# Redesigning a minibinder against a CorA transporter

A lone tryptophan sits in a β-strand of our target, with helices nearby that offer both greasy and charged side chains. The target comes from the CorA family divalent cation transporter of Thermosipho africanus, and the binder is an 88-residue miniprotein. Every structure here is computed, and each effect on binding reflects a calculation on the interface rather than an experiment.

Target sequence: MLNIENCYDDNEYNQELITWINVVGIHKEEIIEKIGKYFNLHSLTLEDILNIYQRSELEEFEDYIFIVLKDLKFEENGNLIDVNQISIVIKGNYIITFSEKIQTSLIILLNI

Starting binder: SPIPYTVIIPLDPDDDLTLTVEIDENGNVNAKIKDENGKVVEEYKFTLKSVGRIMITIIPPEDEDYVDVYITDLDTGETYYFRVDLDQ

The two are predicted to dock like this:
Amino acid sequence: MLNIENCYDDNEYNQELITWINVVGIHKEEIIEKIGKYFNLHSLTLEDILNIYQRSELEEFEDYIFIVLKDLKFEENGNLIDVNQISIVIKGNYIITFSEKIQTSLIILLNI
Amino acid sequence: SPIPYTVIIPLDPDDDLTLTVEIDENGNVNAKIKDENGKVVEEYKFTLKSVGRIMITIIPPEDEDYVDVYITDLDTGETYYFRVDLDQ
Repeated sequence: MLNIENCYDDNEYNQELITWINVVGIHKEEIIEKIGKYFNLHSLTLEDILNIYQRSELEEFEDYIFIVLKDLKFEENGNLIDVNQISIVIKGNYIITFSEKIQTSLIILLNI
Repeated sequence: SPIPYTVIIPLDPDDDLTLTVEIDENGNVNAKIKDENGKVVEEYKFTLKSVGRIMITIIPPEDEDYVDVYITDLDTGETYYFRVDLDQ
């Protein structure tokens, strides 16, 4: 396997495959760090994925977009009862999402 | 013939277990669990009806030593599930 060009023989199927990696559980920092290394994410992105108290944001990098969303749950009386962070990386044909819990809105977005 | 799609996802920092998902042009999936030496310790095979959009969901539980993995074909809704024991 010394010739990379033989591995890239004009295969349009690879360019069309969309892969959504949904990581549910961010308390295992070493897993998040290894995923970041595999996808070549900046360390600031990894810090933000692990920091569940930050604001919603959108950051553009050279080869990916990073988005942080907050999913808010309210009681019928209007009191805020839960805040869940969803971090999203869009890089090439990959969409990578990080959250502490399975989110109903994320499941709908993933067409399950 | 297209190059098989491959993604490597770390599952366990302590045992260096990884999930390698390989998908060929015909939708044949080979999901391999590899140890720190690269040895395949578990292997799951199935076929997707189409190959276009996939989702790989990884759910490590807080108190238990396994990881639940779901592979979903986003075009058809087909979903395959397996559990990876981290105390290998």

Binder residues 52 to 58 run alongside target residues 18 to 24, which include that tryptophan, W20, and the two backbones share hydrogen bonds. Binder residues 8 to 16 reach toward the target helix bearing K34 and Y38. Each round edits the best design so far, called the reference.

## Round 1: R53V

What happens when a long, charged side chain becomes short and greasy? R53V alters a residue of the binder's pairing strand that rests against target I18.

The variant probably underperforms in silico. Valine still meets I18, while binder I59 loses touch with target V24. Arginine's longer stem may cover I18 better, but the evidence is thin.

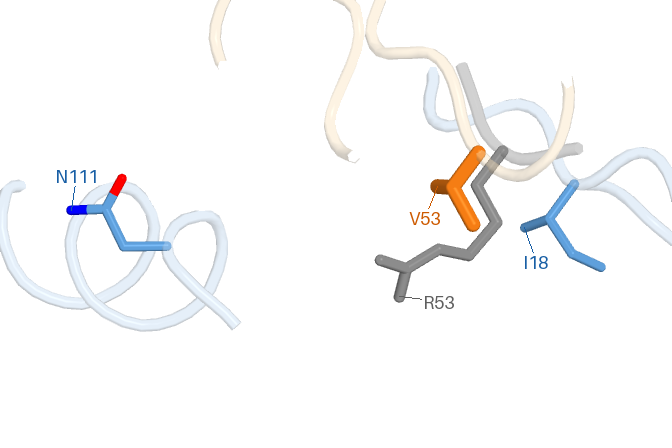
R53V beside target I18 and N111, with the old side chain gray, the new one orange and target residues blue. Dashes in these pictures mark polar contacts in a single prediction; the text counts only contacts that most of the models share.

## Round 2: P10M

How does a flexible chain compare with a ring? P10M replaces the binder proline lying against K34 and I35 of the target helix.

Predicted affinity decreases sharply. No reliable bound arrangement emerges, so there are no new contacts to inspect. Methionine may fit poorly against the helix at this spot.

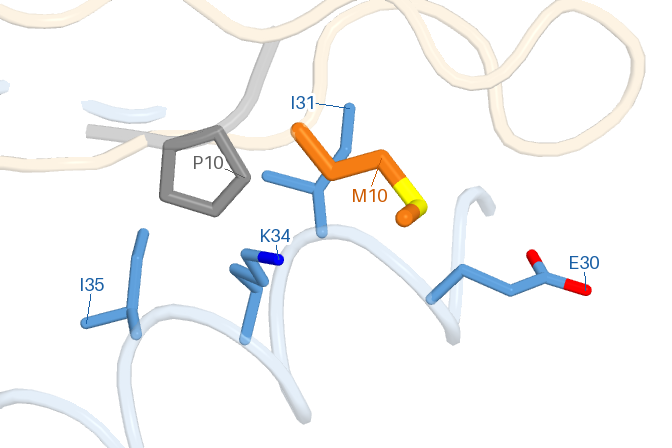
P10M with target E30, I31, K34 and I35.

## Round 3: I56F

What does an aromatic ring do mid-strand? I56F changes a binder residue whose backbone hydrogen-bonds to target W20 and N22.

The edit is predicted to be harmless, with no real gain. Phenylalanine keeps those bonds and adds contact with target T19. This position seems to work mainly through its backbone.

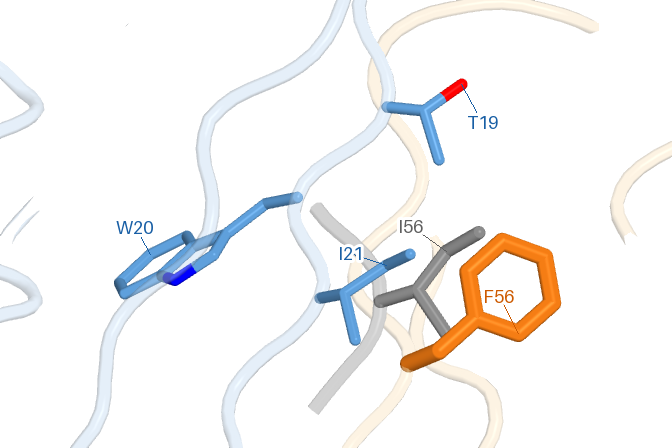
I56F with target T19, W20 and I21.

## Round 4: I54F

And the same swap two residues earlier? Before I54F, the binder's isoleucine touches target T19 and makes backbone bonds to I18 and W20.

Predicted affinity hardly moves. The W20 bond survives, but the I18 bond and T19 contact go, as does binder I59's contact with target V24. This end of the pairing apparently has some slack.

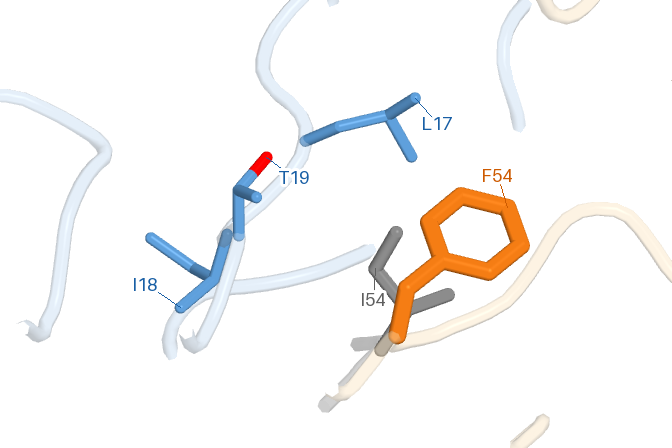
I54F with target L17, I18 and T19.

## Round 5: R53Y

What about a ring facing target I18? R53Y exchanges the arginine that leans on it for tyrosine.

The two designs finish level in the prediction. Tyrosine keeps the I18 contact, binder I54 picks up target L17, and I59 again leaves V24. Taken with valine, this suggests that reach may matter more than charge here.

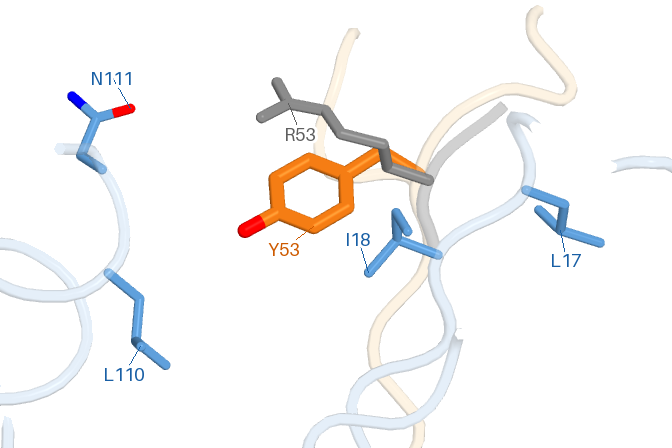
R53Y with target L17, I18, L110 and N111.

## Round 6: L74N

How much does a loop's contact with the tryptophan matter? L74N puts a polar amide in place of a binder leucine touching target W20.

By the model, binding is about as likely as before. Asparagine only grazes W20, binder P13 gains a backbone hydrogen bond to target K34, and I59 leaves V24. The leucine's contribution appears modest.

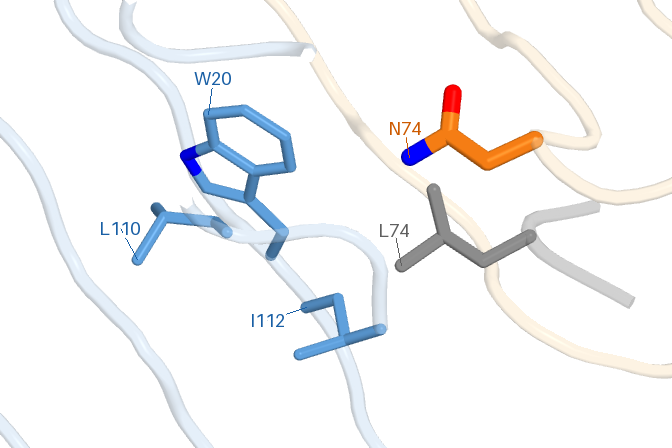
L74N with target W20, L110 and I112.

## Round 7: M55Y

What if the strand presents a ring to the tryptophan? M55Y replaces the binder methionine lying across target W20 and N22.

This design is far less likely to bind, by the model, and has no dependable placement on the target. Methionine can bend around its neighbors, whereas a broad, rigid ring may not fit.

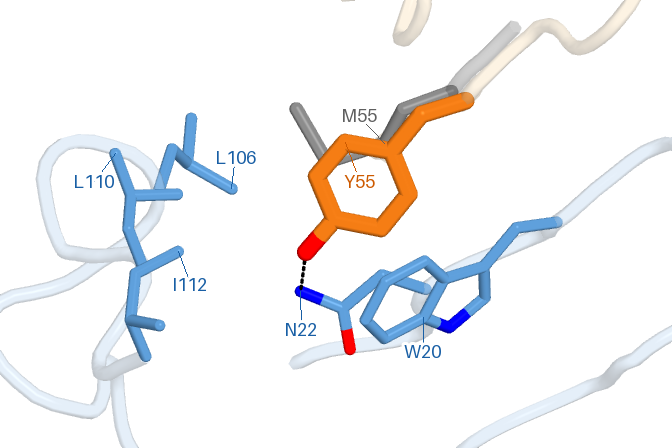
M55Y with target W20, N22, L106, L110 and I112.

## Round 8: L11Y

What does extra bulk do at the fringe? L11Y enlarges a binder residue that just brushes target I31.

The edit is predicted to be harmful. Tyrosine gets no better hold on I31. Binder T6 gains a backbone hydrogen bond to target Y38, but I9 loses target I21 and I59 loses V24. The ring may disturb how its own strand sits.

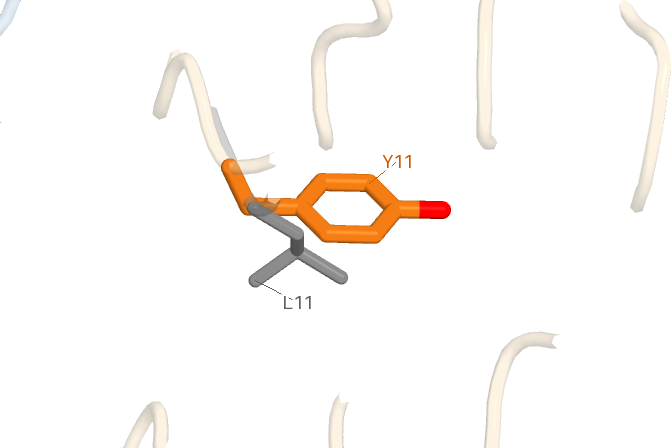
L11Y, with no target residue close enough to draw.

## Round 9: I8P

What does proline do in the loop just before that strand? I8P changes the binder residue resting on target Y38.

The variant comes out ahead in the prediction and becomes the reference. Proline still meets Y38, and binder V7 now reaches target F39. Proline often stacks well on aromatic rings and may also steady the loop. Binder I59 leaves target V24 here too, so that loss is a poor guide to outcome.

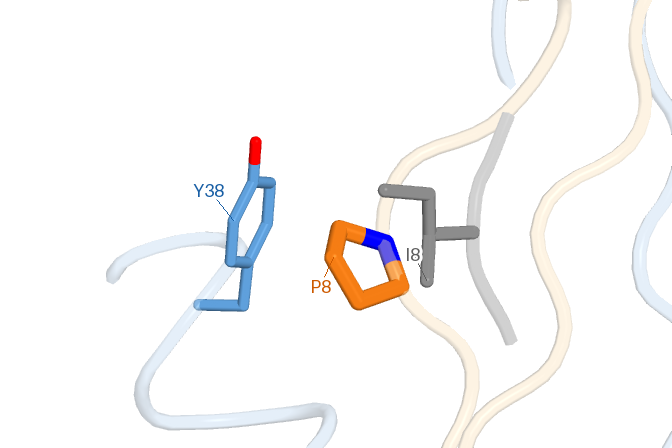
I8P beside target Y38.

## Round 10: M55L

How does a branched side chain of similar size compare with methionine? M55L revisits the binder position touching target W20 and N22.

It underperforms badly in silico. Leucine keeps W20 but loses N22, and binder T57 loses a hydrogen bond to N22. New contacts from binder I3, V51 and I59 to target Y13, L17 and I102, respectively, do not compensate. Both replacements suggest a need for a slender, unbranched chain.

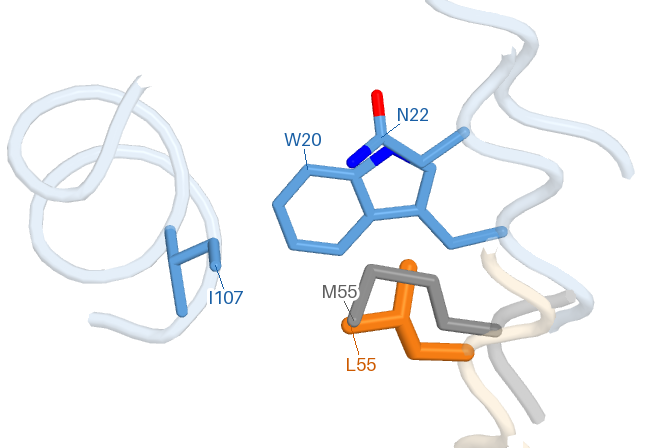
M55L with target W20, N22 and I107.

## Round 11: V51I

What is one extra carbon worth? V51I lengthens a binder loop residue in glancing contact with target L17.

Predicted affinity is essentially unchanged. Isoleucine also only skims L17, while binder P13 gains a backbone hydrogen bond to target K34. The added carbon seems to find little to cover.

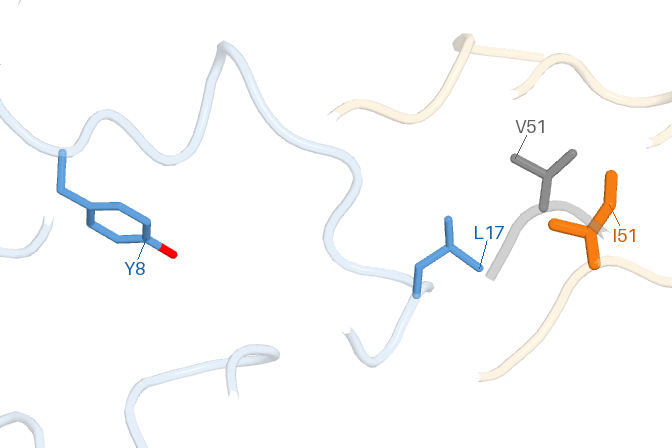
V51I with target Y8 and L17.

## Round 12: T57S

And one carbon fewer? T57S removes the methyl from a binder threonine that both nestles against target N22 and hydrogen-bonds to it.

The design falls far behind in the prediction. Serine keeps the hydrogen bond but loses the packing, and the binder shifts, bringing I59 against target V24 and I102. Threonine's branch probably fills space beside N22 and favors the strand shape.

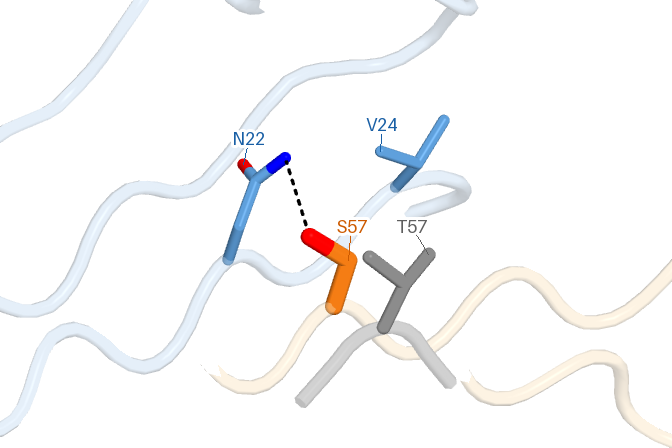
T57S with target N22 and V24.

## Round 13: I3L/I56L/I58E

What follows from changing a loop and the pairing strand together? In I3L/I56L/I58E, binder I3 starts without a stable target contact, while I56 makes backbone bonds to target W20 and N22, and I58 to N22 and V24.

Predicted affinity drops steeply, and no convincing complex forms. A charged glutamate in a greasy strand is a plausible cause, but the three edits cannot be separated.

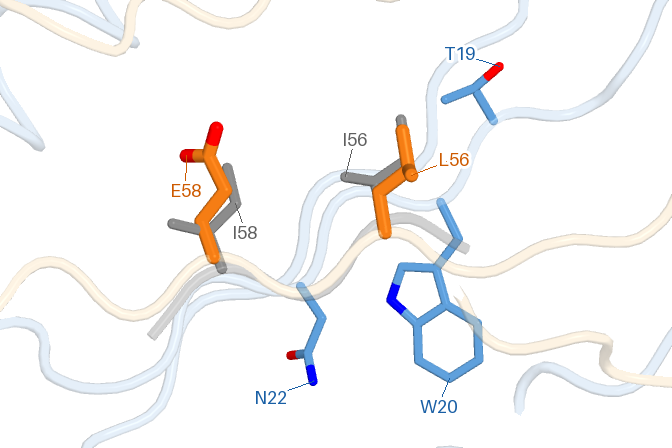
I56L and I58E with target T19, W20 and N22.

## Round 14: E25I

What happens away from the paired strands? E25I makes a binder loop glutamate hydrophobic where it touches target I4.

In silico, the variant matches the reference. Isoleucine finds no lasting partner, while binder V7 gains a backbone hydrogen bond to target Y94. The I4 contact seems dispensable.

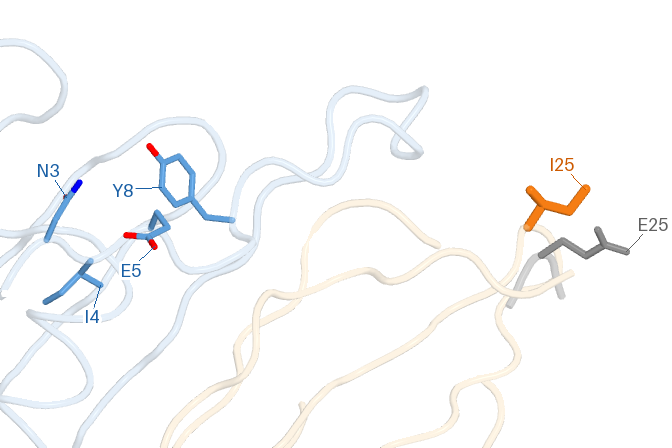
E25I with target N3, I4, E5 and Y8.

## Round 15: P60I

What changes if the pairing strand ends in isoleucine? P60I replaces a binder proline that, in the current reference, contacts target I31.

Predicted affinity increases, and the edit is carried forward. I60 forms a backbone hydrogen bond with target V24 and lies against H27, K28 and I31, while binder I59 regains V24. Proline has no backbone NH to donate, so replacing it likely lets the pairing extend.

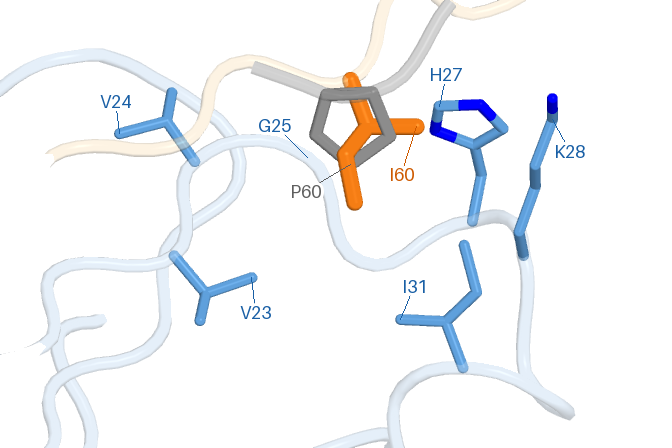
P60I with target V23, V24, G25, H27, K28 and I31.

## Round 16: E25K

What does reversing a charge do? E25K alters the binder loop glutamate, which now has no consistent target contact.

The swap is predicted to be harmless and no more. Lysine makes only a faint contact with target Y13. With acidic, greasy and basic residues all tolerated, this position looks peripheral.

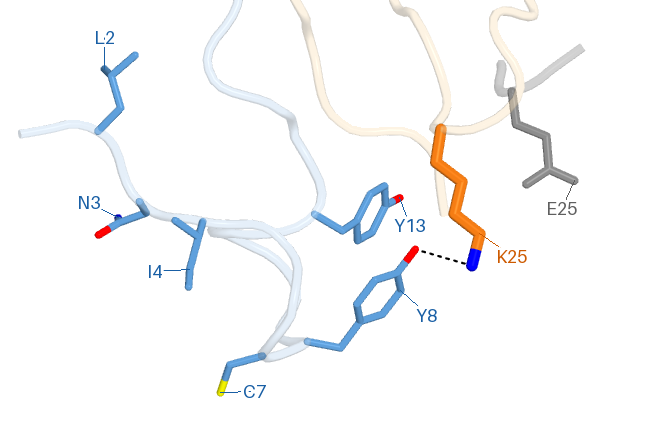
E25K with target L2, N3, I4, C7, Y8 and Y13.

## Round 17: P10E/V51I/E64Q

How does an acid by the helix fare alongside two loop edits? P10E/V51I/E64Q changes the binder proline on target K34 and I35, plus two residues currently lacking steady partners.

The prediction shows a tie. The binder shifts: E10 keeps target K34, I51 meets L17, and Q64 grazes K28. Binder I9 takes over target I35, and T6 gains a backbone hydrogen bond to Y38. Unlike methionine, glutamate may suit the positive K34, though the companion edits and newer reference blur that comparison.

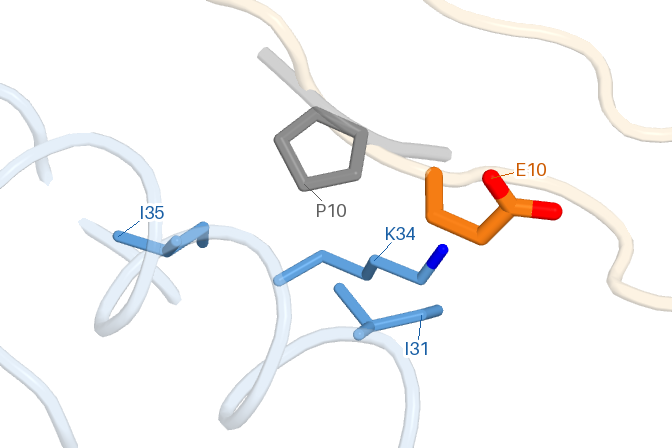
P10E with target I31, K34 and I35.

## Round 18: P4I/I58L/D75N

What about leucine in the strand, with two loop changes? In P4I/I58L/D75N, only binder I58 has steady target contacts beforehand, through backbone bonds to N22 and V24.

The trio outperforms the reference in silico and replaces it. L58 keeps those bonds, and binder I4 and N75 find no stable partners. Binder E64 gains a backbone hydrogen bond to target K28, while I59 loses V24, and I60 and P61 lose H27. These contacts do not explain the gain, and no single edit can claim it.

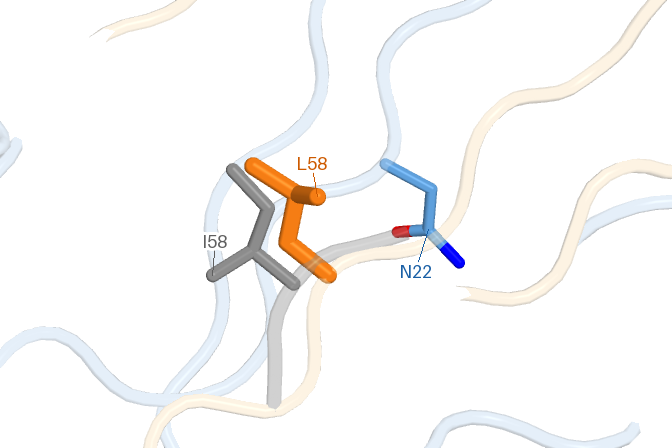
I58L beside target N22.

## Round 19: L86F

What does a ring do near the binder's tail? L86F replaces a leucine on the edge of contact with target K28.

By the model, binding is neither more nor less likely. Phenylalanine has no persistent contact, binder R53 gains target I112, and V7 loses Y94. The position probably lies too far out to matter.

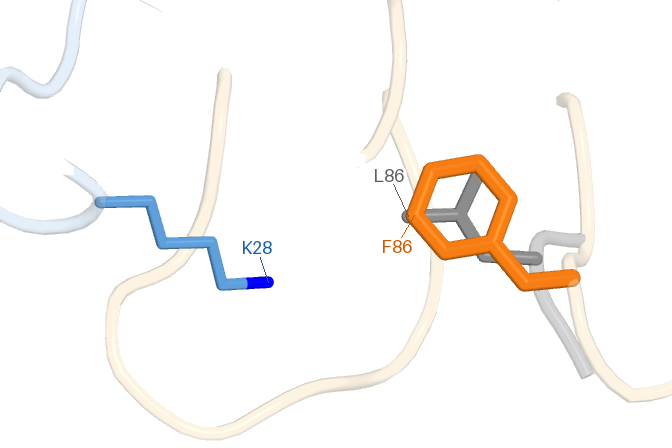
L86F beside target K28.

## What the target wants

The best design comes from round 18 and carries P4I/I8P/I58L/P60I/D75N. It is far more likely to bind than the starting design, by the model, and its interface is predicted with confidence.

Final binder: SPIIYTVPIPLDPDDDLTLTVEIDENGNVNAKIKDENGKVVEEYKFTLKSVGRIMITLIIPEDEDYVDVYITDLNTGETYYFRVDLDQ

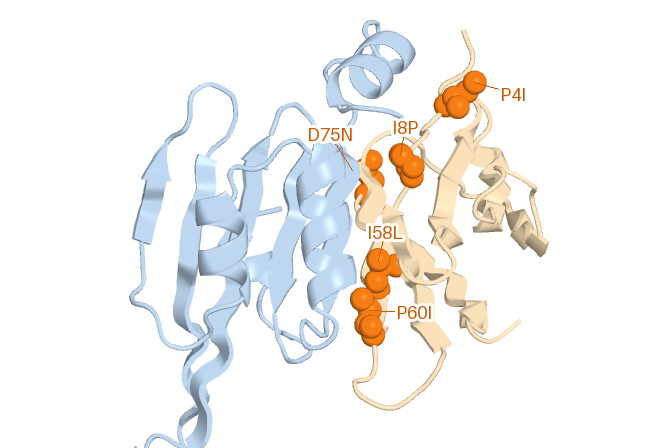
The final complex, with the target pale blue, the binder pale orange and side chains that differ from the start as orange spheres.

The predictions favor a binder strand paired along target I18 to V24. At its center they favor flexible methionine at binder position 55, across target W20 and N22, and threonine at 57, against N22. At 60 they favor isoleucine, which offers a backbone bond to target V24 and a side chain for K28 and I31. Positions 54 and 56 accept isoleucine or phenylalanine, 58 is best supported as isoleucine or leucine, and 53 seems to prefer a side chain with reach.

Along the target helix, the predictions favor binder proline 8 on Y38. The best design also keeps P10 on target K34 and I35, and a salt bridge from binder D16 to K34. Binder positions 25, 51, 74 and 86 are indifferent to the edits tried.

The edits to avoid, by the model, are tyrosine or leucine at binder position 55, serine at 57, methionine at 10, tyrosine at 11 and probably valine at 53. Glutamate at 58 remains suspect, although it was never tried alone.